The target is an N-acetyltransferase from Pseudomonadota, possibly just one domain of it. Its binding site spans a helical face, neighbouring loops and a little of a strand.

Target sequence: MNVENDSTHHRFLARLPEGEGELIYRQIAPHTLELVHTEVDPKLRGRGVAEALAEAAIEHARTHGLHVVPTCPYVQRWLTKHPEHQDLIVARADAD

Starting nanobody: EVQLVESGGGLVQAGGSLRLSCVASGIDISGYLLAWYRQPPGNERDWVATIFEEDSSYADSVKGRFTVSRDNAKNTLYLQMNSLEPEDTATYYCWDLNDSIWGQGTLVTVSS

Predicted structure:
């Protein structure tokens, strides 16, 4: 599944014939990306779209030397199940 | 003001069990990722466990022996520690995503 970084609108975006999924982000500090909100077209439920969006966001953070603040509940749950990414998580108060 | 207060630590022999508590005030824990960390004497703070809603994960060194849980009605996070080993000796801290506030911790000492 292809996910693009739509930096103009500050989101990771997945487009499929049946609909779209997006993960909205915000650069809240020079080295910290807040993952704010995930929204997936109901027609795409169960297709792994939200997971692909979270994976793309985490890969982006790793390749750009960023930590993440996972405000989005989906991303919080996904990261809880992925302890290999625990090192990327920072609290909002520690954003730098 | 958010505060996290850990308790339940103590001296225990290897193979024993302890249950730690972390009582939160100033925040409703039901909507946030929560974690336990520990700091062994003279060492850096290490991640132990994370919980969000019904999902949890653990560091390899504690998997199968420790269980993280919460009671939203009491605004409290728990860590059940079984089959304790001397290397589990540390000050244990709870942590929340929103404020990065660390309490004073609760000391667990596991003797041989």
């Amino acid at each position: 599944m292809n996910v693009e970084n739509d930096s103009t609108h500050h989101r990771f975006l997945a487009r499929l014939p049946e609909g779209e999924g997006e993960l909205i982000y915000r650069q809240i500090a020079p080295h910290t990306l807040e993952l704010v909100h995930t929204e997936v077209d109901p027609k795409l439920r169960g297709r792994g779209v939200a997971e692909a969006l979270a994976e793309a966001a985490i890969e982006h953070a790793r390749t750009h030397g960023l930590h993440v603040v996972p405000t989005c509940p989906y991303v919080q749950r996904w990261l809880t199940k992925h302890p290999e990414h625990q090192d990327l998580i920072v609290a909002r108060a520690d954003a730098d | 003001e958010v505060q996290l207060v850990e308790s339940g630590g103590g001296l225990v022999q290897a193979g024993g069990s302890l249950r730690l508590s972390c009582v939160a005030s100033g925040i409703d824990i039901s909507g946030y990722l929560l974690a336990w960390y520990r700091q062994p004497p003279g060492n850096e703070r290490d991640w132990v466990a994370t919980i969000f809603e019904e999902d949890s994960s653990y560091a390899d060194s504690v998997k199968g022996r420790f269980t993280v849980s919460r009671d939203n009605a009491k605004n409290t996070l728990y860590l059940q520690m079984n089959s304790l080993e001397p290397e589990d000796t540390a000050t244990y801290y709870c942590w929340d995503l929103n404020d990065s506030i660390w309490g004073q911790g609760t000391l667990v000492t596991v003797s041989s």

Every structure here is predicted, and every verdict on binding is computed from those structures rather than measured. Numbering is sequential along each chain, without an antibody scheme. Each mutant edits the best nanobody so far, called the template.

## Mutant 1: Asp55 and Ser57

Q: In CDR2, Asp55 rests against target Arg77 and Lys81, while Ser57 hydrogen-bonds to the target's Thr80 backbone and touches its Pro83. Claim: Asp55 to Gly with Ser57 to Asp makes a better binder. Agree or disagree?

A: Disagree; predicted binding is far worse, with no reliable pose. Lost packing or a misplaced charge could be responsible.

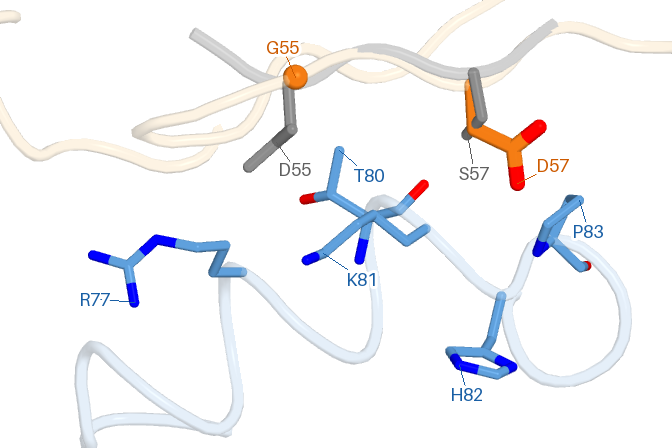
Asp55 to Gly and Ser57 to Asp overlaid on the template's pose, with old side chains gray, new ones orange, and target residues including Arg77, Thr80 and Lys81 blue. Throughout, dashed lines are the polar contacts of just the one model drawn; the text counts only contacts that most of the models share.

## Mutant 2: Phe52

Q: CDR2's Phe52 lies across target Pro73, Gln76, Arg77 and Thr80. Does Phe52 to Pro favour binding or disfavour it?

A: It strongly disfavours it in the model, and no convincing complex forms. Proline probably cannot cover the helix as the aromatic ring does.

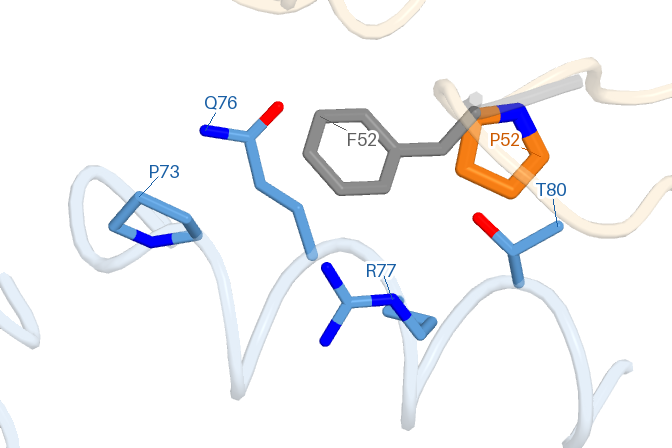
Phe52 to Pro on the template's pose, beside target Pro73, Gln76, Arg77 and Thr80.

## Mutant 3: Leu33 and Ile51

Q: CDR1's Leu33 meets target Gln76 through packing and a backbone hydrogen bond, and CDR2's Ile51 grazes target Thr80. How does Leu33 to Asn with Ile51 to His look for binding?

A: Poor; predicted binding deteriorates sharply, leaving the pose uncertain. Polar replacements may disturb packing at the interface or within the nanobody.

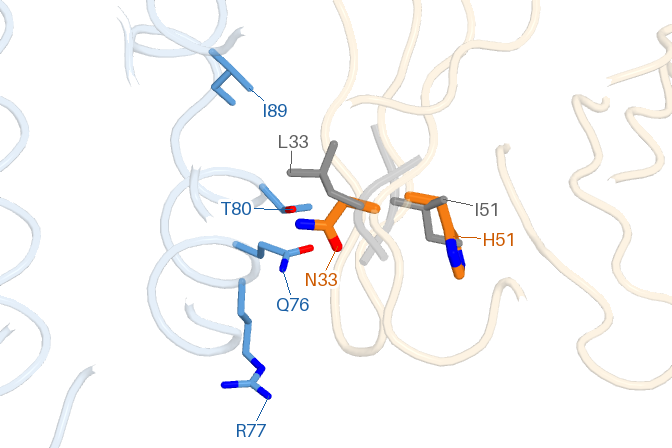
Leu33 to Asn and Ile51 to His on the template's pose, near target Gln76 and Thr80.

## Mutant 4: Leu97

Q: CDR3's Leu97 sits against target Pro70 and Gln76. Leu97 to Trp makes a better binder: agree or disagree?

A: Disagree; it is predicted to bind worse. Its placement is doubtful, perhaps because tryptophan's rigid rings fit less readily than leucine.

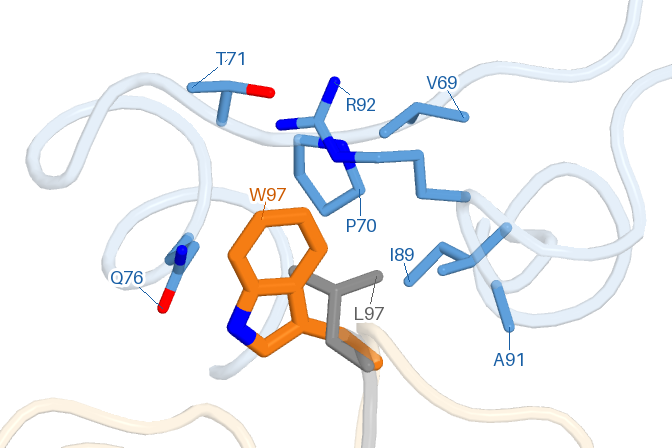
Leu97 to Trp near target Pro70, Gln76 and Ala91.

## Mutant 5: Asp99

Q: CDR3's Asp99 only brushes target Ala93. Does Asp99 to Val favour binding or disfavour it?

A: It favours predicted binding, and this mutant becomes the template. Val99 still just brushes target Ala93, but nanobody Leu97 gains contact with target Ala91. The benefit may be indirect, through a resettled loop or less negative charge near target Asp94.

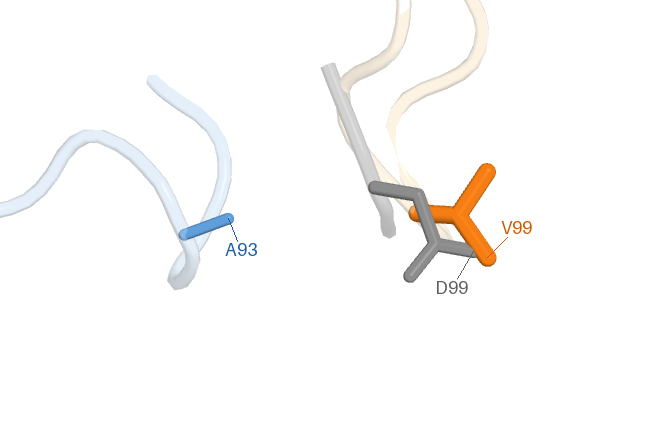
Asp99 to Val beside target Ala93.

## Mutant 6: Val99 and Ser100

Q: In CDR3, Val99 skims target Ala93, while Ser100 touches target Ala91 and hydrogen-bonds to target Asp94. How does Val99 to Ile with Ser100 to Lys look?

A: Poor; computed binding falls steeply, with no dependable pose. Lysine could in principle pair with the aspartate, but may be too long here.

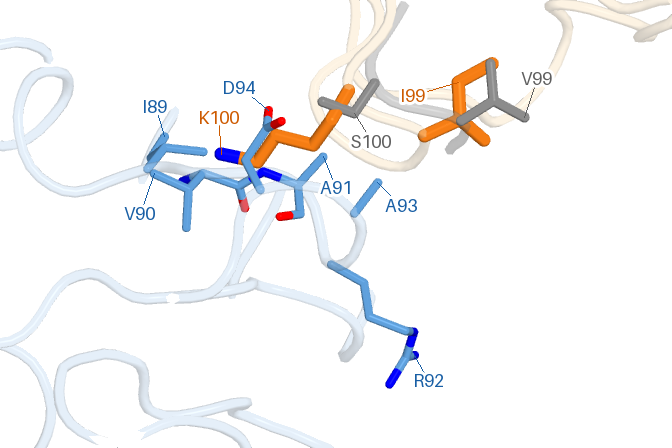
Val99 to Ile and Ser100 to Lys on the template's pose, near target Ala91, Ala93 and Asp94.

## Mutant 7: Ser56 and Ser100

Q: CDR2's Ser56 scarcely reaches target Thr80, and Ser100 engages target Ala91 and Asp94. Claim: Ser56 to Gly with Ser100 to Leu beats the template. Agree?

A: Disagree; expected binding is much weaker, and the complex is unresolved. Leucine lacks serine's hydrogen-bonding hydroxyl, and glycine may loosen CDR2.

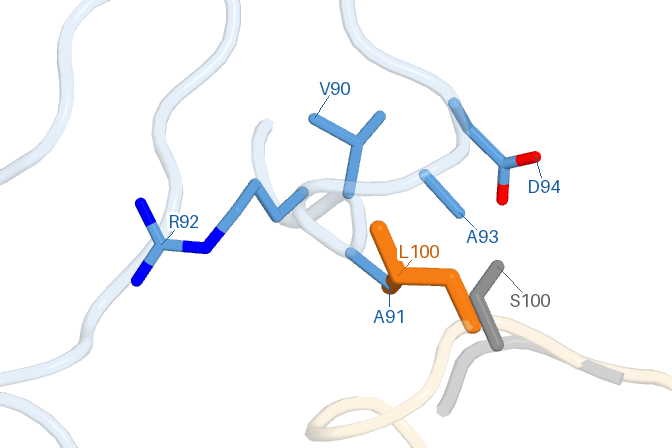
Ser100 to Leu on the template's pose, near target Ala91 and Asp94.

## Mutant 8: Tyr32 and Phe52

Q: CDR1's Tyr32 grazes target Gln76, and Phe52 covers the target helix from Pro73 to Thr80. Does Tyr32 to Gln with Phe52 to Val favour binding?

A: It heavily disfavours predicted binding, and the pose is unreliable. Losing Phe52's broad contact is the likelier cause, though the edits are not separated.

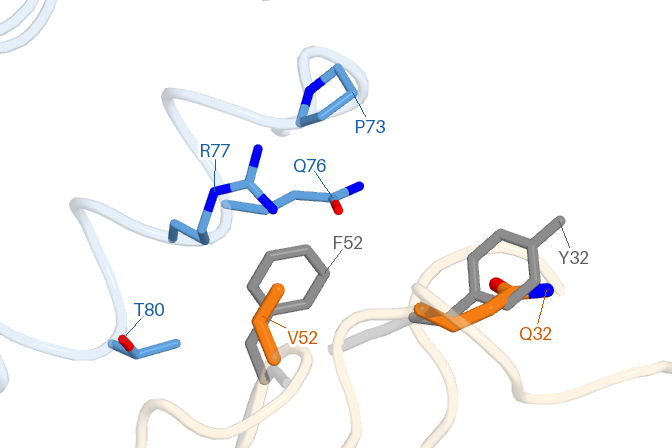
Tyr32 to Gln and Phe52 to Val near target Pro73, Gln76, Arg77 and Thr80.

## Mutant 9: Ser56 and Ser100

Q: Ser56 lightly touches target Thr80, while Ser100 contacts target Ala91 and Asp94. How does Ser56 to His with Ser100 to Arg look?

A: Poor; modelled binding deteriorates greatly, with no trustworthy contacts. Bulk at position 100 is again a suspect, although histidine may contribute.

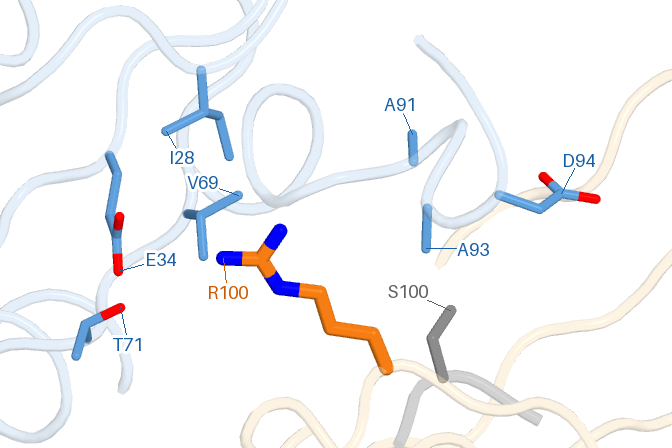
Ser100 to Arg with target residues including Glu34, Ala91 and Asp94.

## Mutant 10: Ser57

Q: Ser57 hydrogen-bonds to the target's Thr80 backbone and leans on its Pro83. Ser57 to Tyr improves binding: agree or disagree?

A: Disagree; it is computed to bind far worse, without a settled pose. Tyrosine keeps a hydroxyl, but probably holds it too far out to make the same bond.

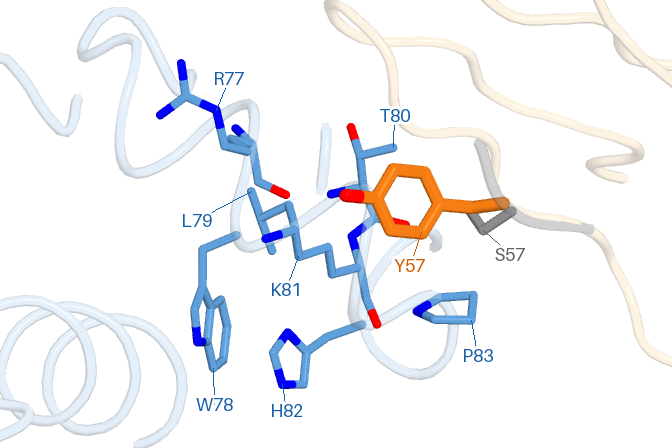
Ser57 to Tyr on the template's pose, beside target Thr80 and Pro83.

## Mutant 11: Leu97

Q: Leu97 now nestles against target Pro70, Gln76 and Ala91. Does Leu97 to Asn favour binding or disfavour it?

A: It strongly disfavours it in the prediction, and the docking is uncertain. Taken with the tryptophan result, this suggests the patch prefers a medium-sized nonpolar side chain.

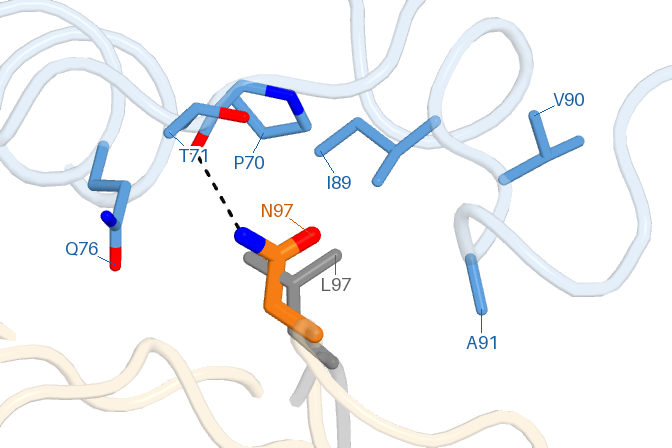
Leu97 to Asn near target Pro70, Gln76 and Ala91.

## Mutant 12: Tyr32 and Leu33

Q: Tyr32 skims target Gln76, which Leu33 holds through packing and a backbone hydrogen bond. How does Tyr32 to Asn with Leu33 to Met look?

A: Promising: predicted binding improves, and both edits enter the template. Asn32 has no consistent target contact, Met33 lies against Gln76 without the hydrogen bond, and nanobody Leu97 loses target Ala91. These contacts do not explain the gain, and neither edit can be credited alone.

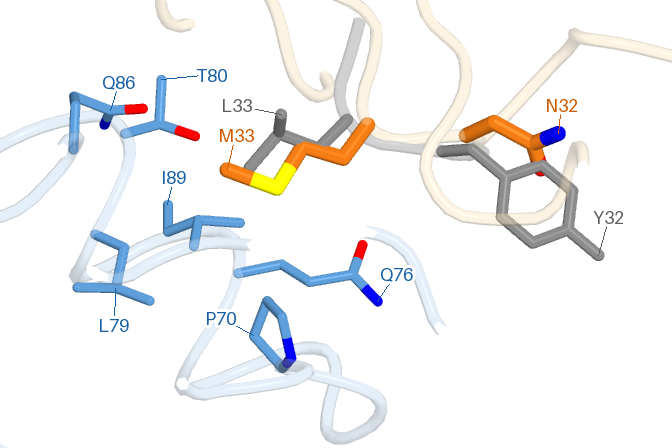
Tyr32 to Asn and Leu33 to Met near target Gln76, Leu79 and Ile89.

## Mutant 13: Glu53 and Ser100

Q: CDR2's Glu53 forms a salt bridge with target Arg77, and Ser100 now rests on target Ala93. Claim: Glu53 to Asn with Ser100 to Pro binds better. Agree?

A: Disagree; predicted binding is worse. Asn53 finds no lasting partner, and Pro100 hardly reaches Ala93. Losing the charge pair, the packing or both plausibly explains the decline.

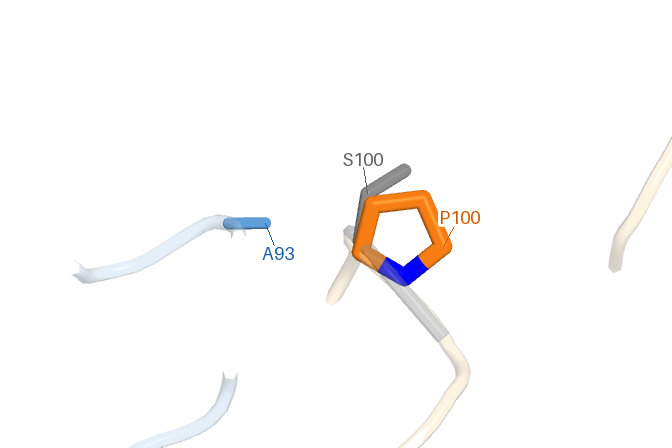
Ser100 to Pro beside target Ala93.

## Mutant 14: Ser100

Q: Ser100 sits against target Ala93. Does Ser100 to Leu, on its own, favour binding?

A: It greatly disfavours computed binding, leaving no credible pose. This edit alone is enough to do harm, supporting the idea that the position needs something small and polar.

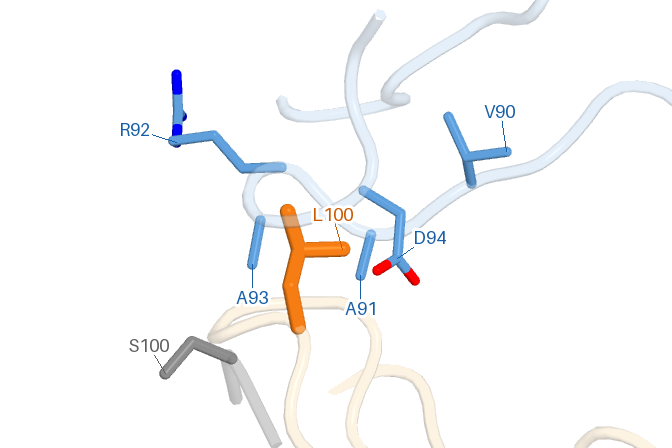
Ser100 to Leu on the template's pose, near target Ala93 and Asp94.

## Mutant 15: Met33 and Tyr58

Q: Met33 presses against target Gln76, and CDR2's Tyr58 grazes target Pro83. How does Met33 to Ala with Tyr58 to Ile look?

A: Poor; expected binding drops sharply, and the arrangement is unclear. Alanine may leave a gap that leucine or methionine fills, though losing the tyrosine could also matter.

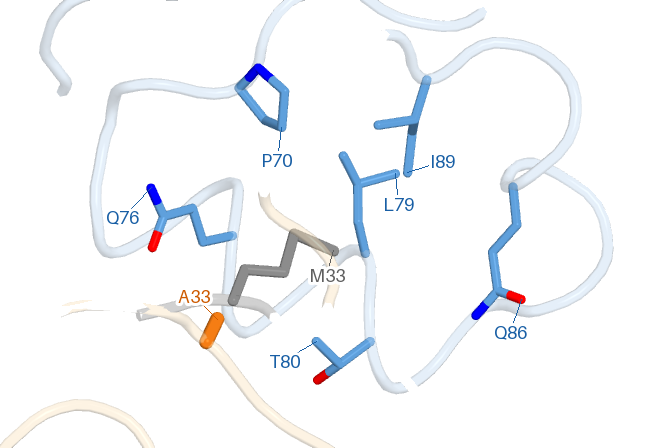
Met33 to Ala near target Gln76, Leu79 and Ile89.

## Mutant 16: Phe52 and Leu97

Q: Phe52 contacts target Gln76, Arg77 and Thr80, while Leu97 contacts target Pro70 and Gln76. Phe52 to Trp with Leu97 to Pro beats the template: agree or disagree?

A: Disagree; modelled binding is far worse, with no secure placement. Tryptophan may crowd the helix, or proline may distort CDR3.

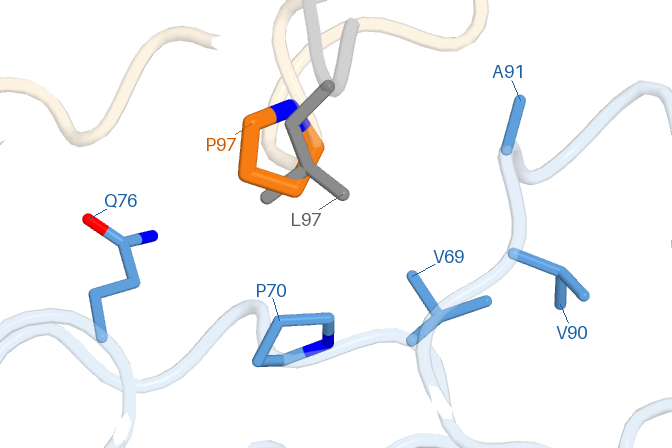
Leu97 to Pro near target Pro70, Gln76 and Ala91.

## Mutant 17: Asp55 and Trp95

Q: Asp55 now lies against target Lys81 in a salt bridge, and CDR3's Trp95 covers target Ile89 and Ala91. Does Asp55 to Glu with Trp95 to Leu favour binding?

A: It strongly favours predicted binding, and both edits join the template. Glu55 rests along target Thr80 and Lys81 without the salt bridge, while Leu95 keeps the Ala91 contact. Nanobody Leu97 moves from target Pro70 and Gln76 to Ile89 and Ala91, and nanobody Asn98 gains a hydrogen bond to target Gln76. The smaller leucine may let CDR3 settle more snugly, but glutamate's longer reach could contribute too.

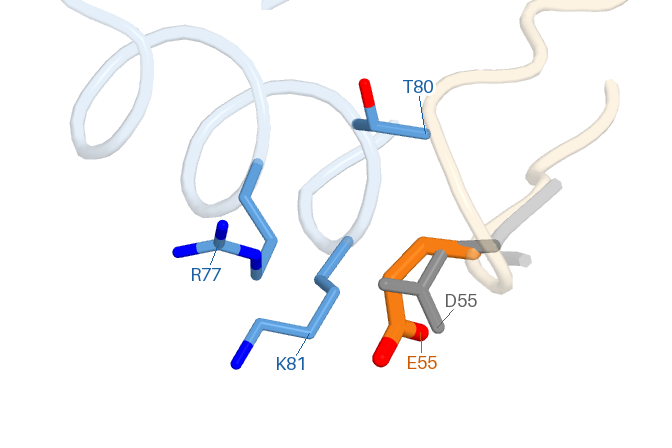
Asp55 to Glu beside target Arg77, Thr80 and Lys81.

## Mutant 18: Phe52

Q: Phe52 spans target Pro73, Gln76, Arg77 and Thr80. How does Phe52 to Asn look?

A: Poor; predicted binding deteriorates severely, and no clear pose emerges. Like proline and valine, asparagine probably cannot replace the ring's broad, flat surface.

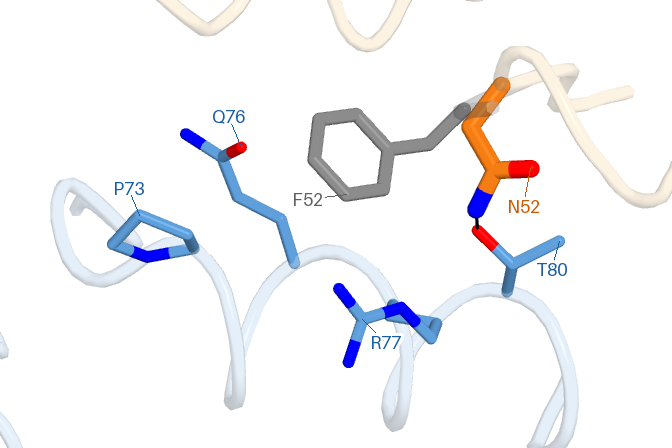
Phe52 to Asn near target Pro73, Gln76, Arg77 and Thr80.

## Mutant 19: Thr50 and Leu95

Q: CDR2's Thr50 touches target Thr80 and hydrogen-bonds to target Gln86, while Leu95 rests on target Ala91. Claim: Thr50 to Leu with Leu95 to Asn binds better. Agree?

A: Disagree; computed binding is far worse. Leu50 keeps the packing but loses the hydrogen bond, and Asn95 only skims Ala91. The nanobody also loses Leu97's contact with target Ile89 and the hydrogen bonds from Asn98 and Ser100. Its gains apparently cannot compensate: Met33 touches target Pro70, Arg45 forms a salt bridge with target Asp94, and Leu97 hydrogen-bonds backbone to backbone with target Arg92.

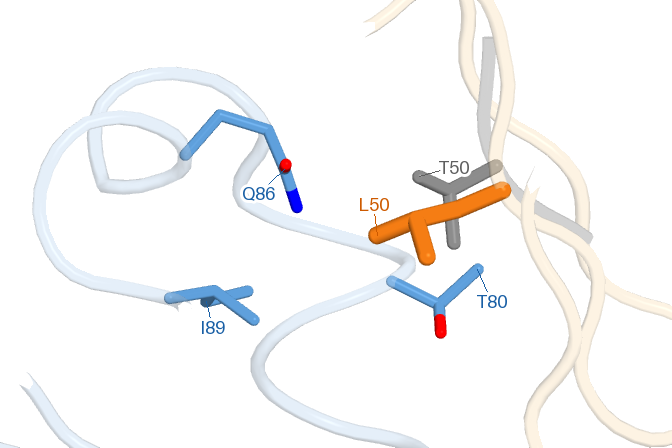
Thr50 to Leu near target Thr80, Gln86 and Ile89.

## What this target wants

The best design is mutant 17, predicted to bind far better than the start. It carries Tyr32 to Asn, Leu33 to Met, Asp55 to Glu, Trp95 to Leu and Asp99 to Val.

Final sequence: EVQLVESGGGLVQAGGSLRLSCVASGIDISGNMLAWYRQPPGNERDWVATIFEEESSYADSVKGRFTVSRDNAKNTLYLQMNSLEPEDTATYYCLDLNVSIWGQGTLVTVSS

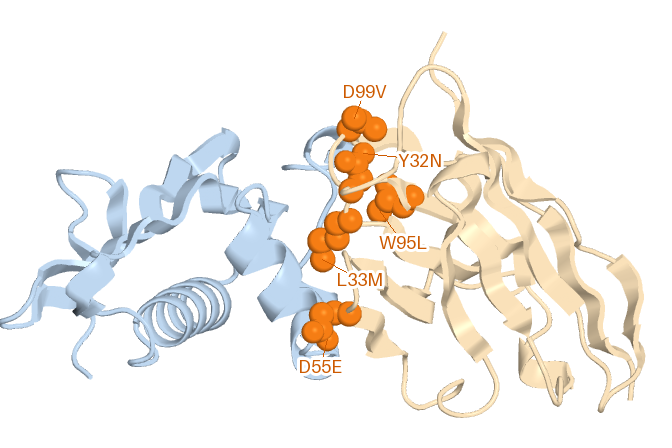
The final complex, with the target pale blue, the nanobody pale orange and side chains that differ from the start as orange spheres.

On the target's helical face, the predictions favour a phenylalanine ring at nanobody position 52, supported by Glu53 pairing with target Arg77 and Glu55 lying along target Thr80 and Lys81. Small hydroxyl residues suit positions 50 and 57, where they hydrogen-bond to the target's Gln86 and Thr80 backbone respectively. Position 33 appears to need a sizeable nonpolar side chain, such as methionine, against target Gln76.

In CDR3, the predictions favour leucines at 95 and 97 on the target's Ile89 and Ala91 patch, Asn98 bonding to target Gln76, valine over aspartate at 99, and Ser100 bonding to the target's Ala93 backbone. The framework takes part too, through residues never edited: Trp47 meets target Pro83 and Gln86, and Trp102 hydrogen-bonds to target Asp94.

The predictions argue against replacing Phe52, enlarging Ser57 or Ser100, and putting small polar residues at 33, 95 or 97, although the evidence at 33 and 95 comes only from paired edits.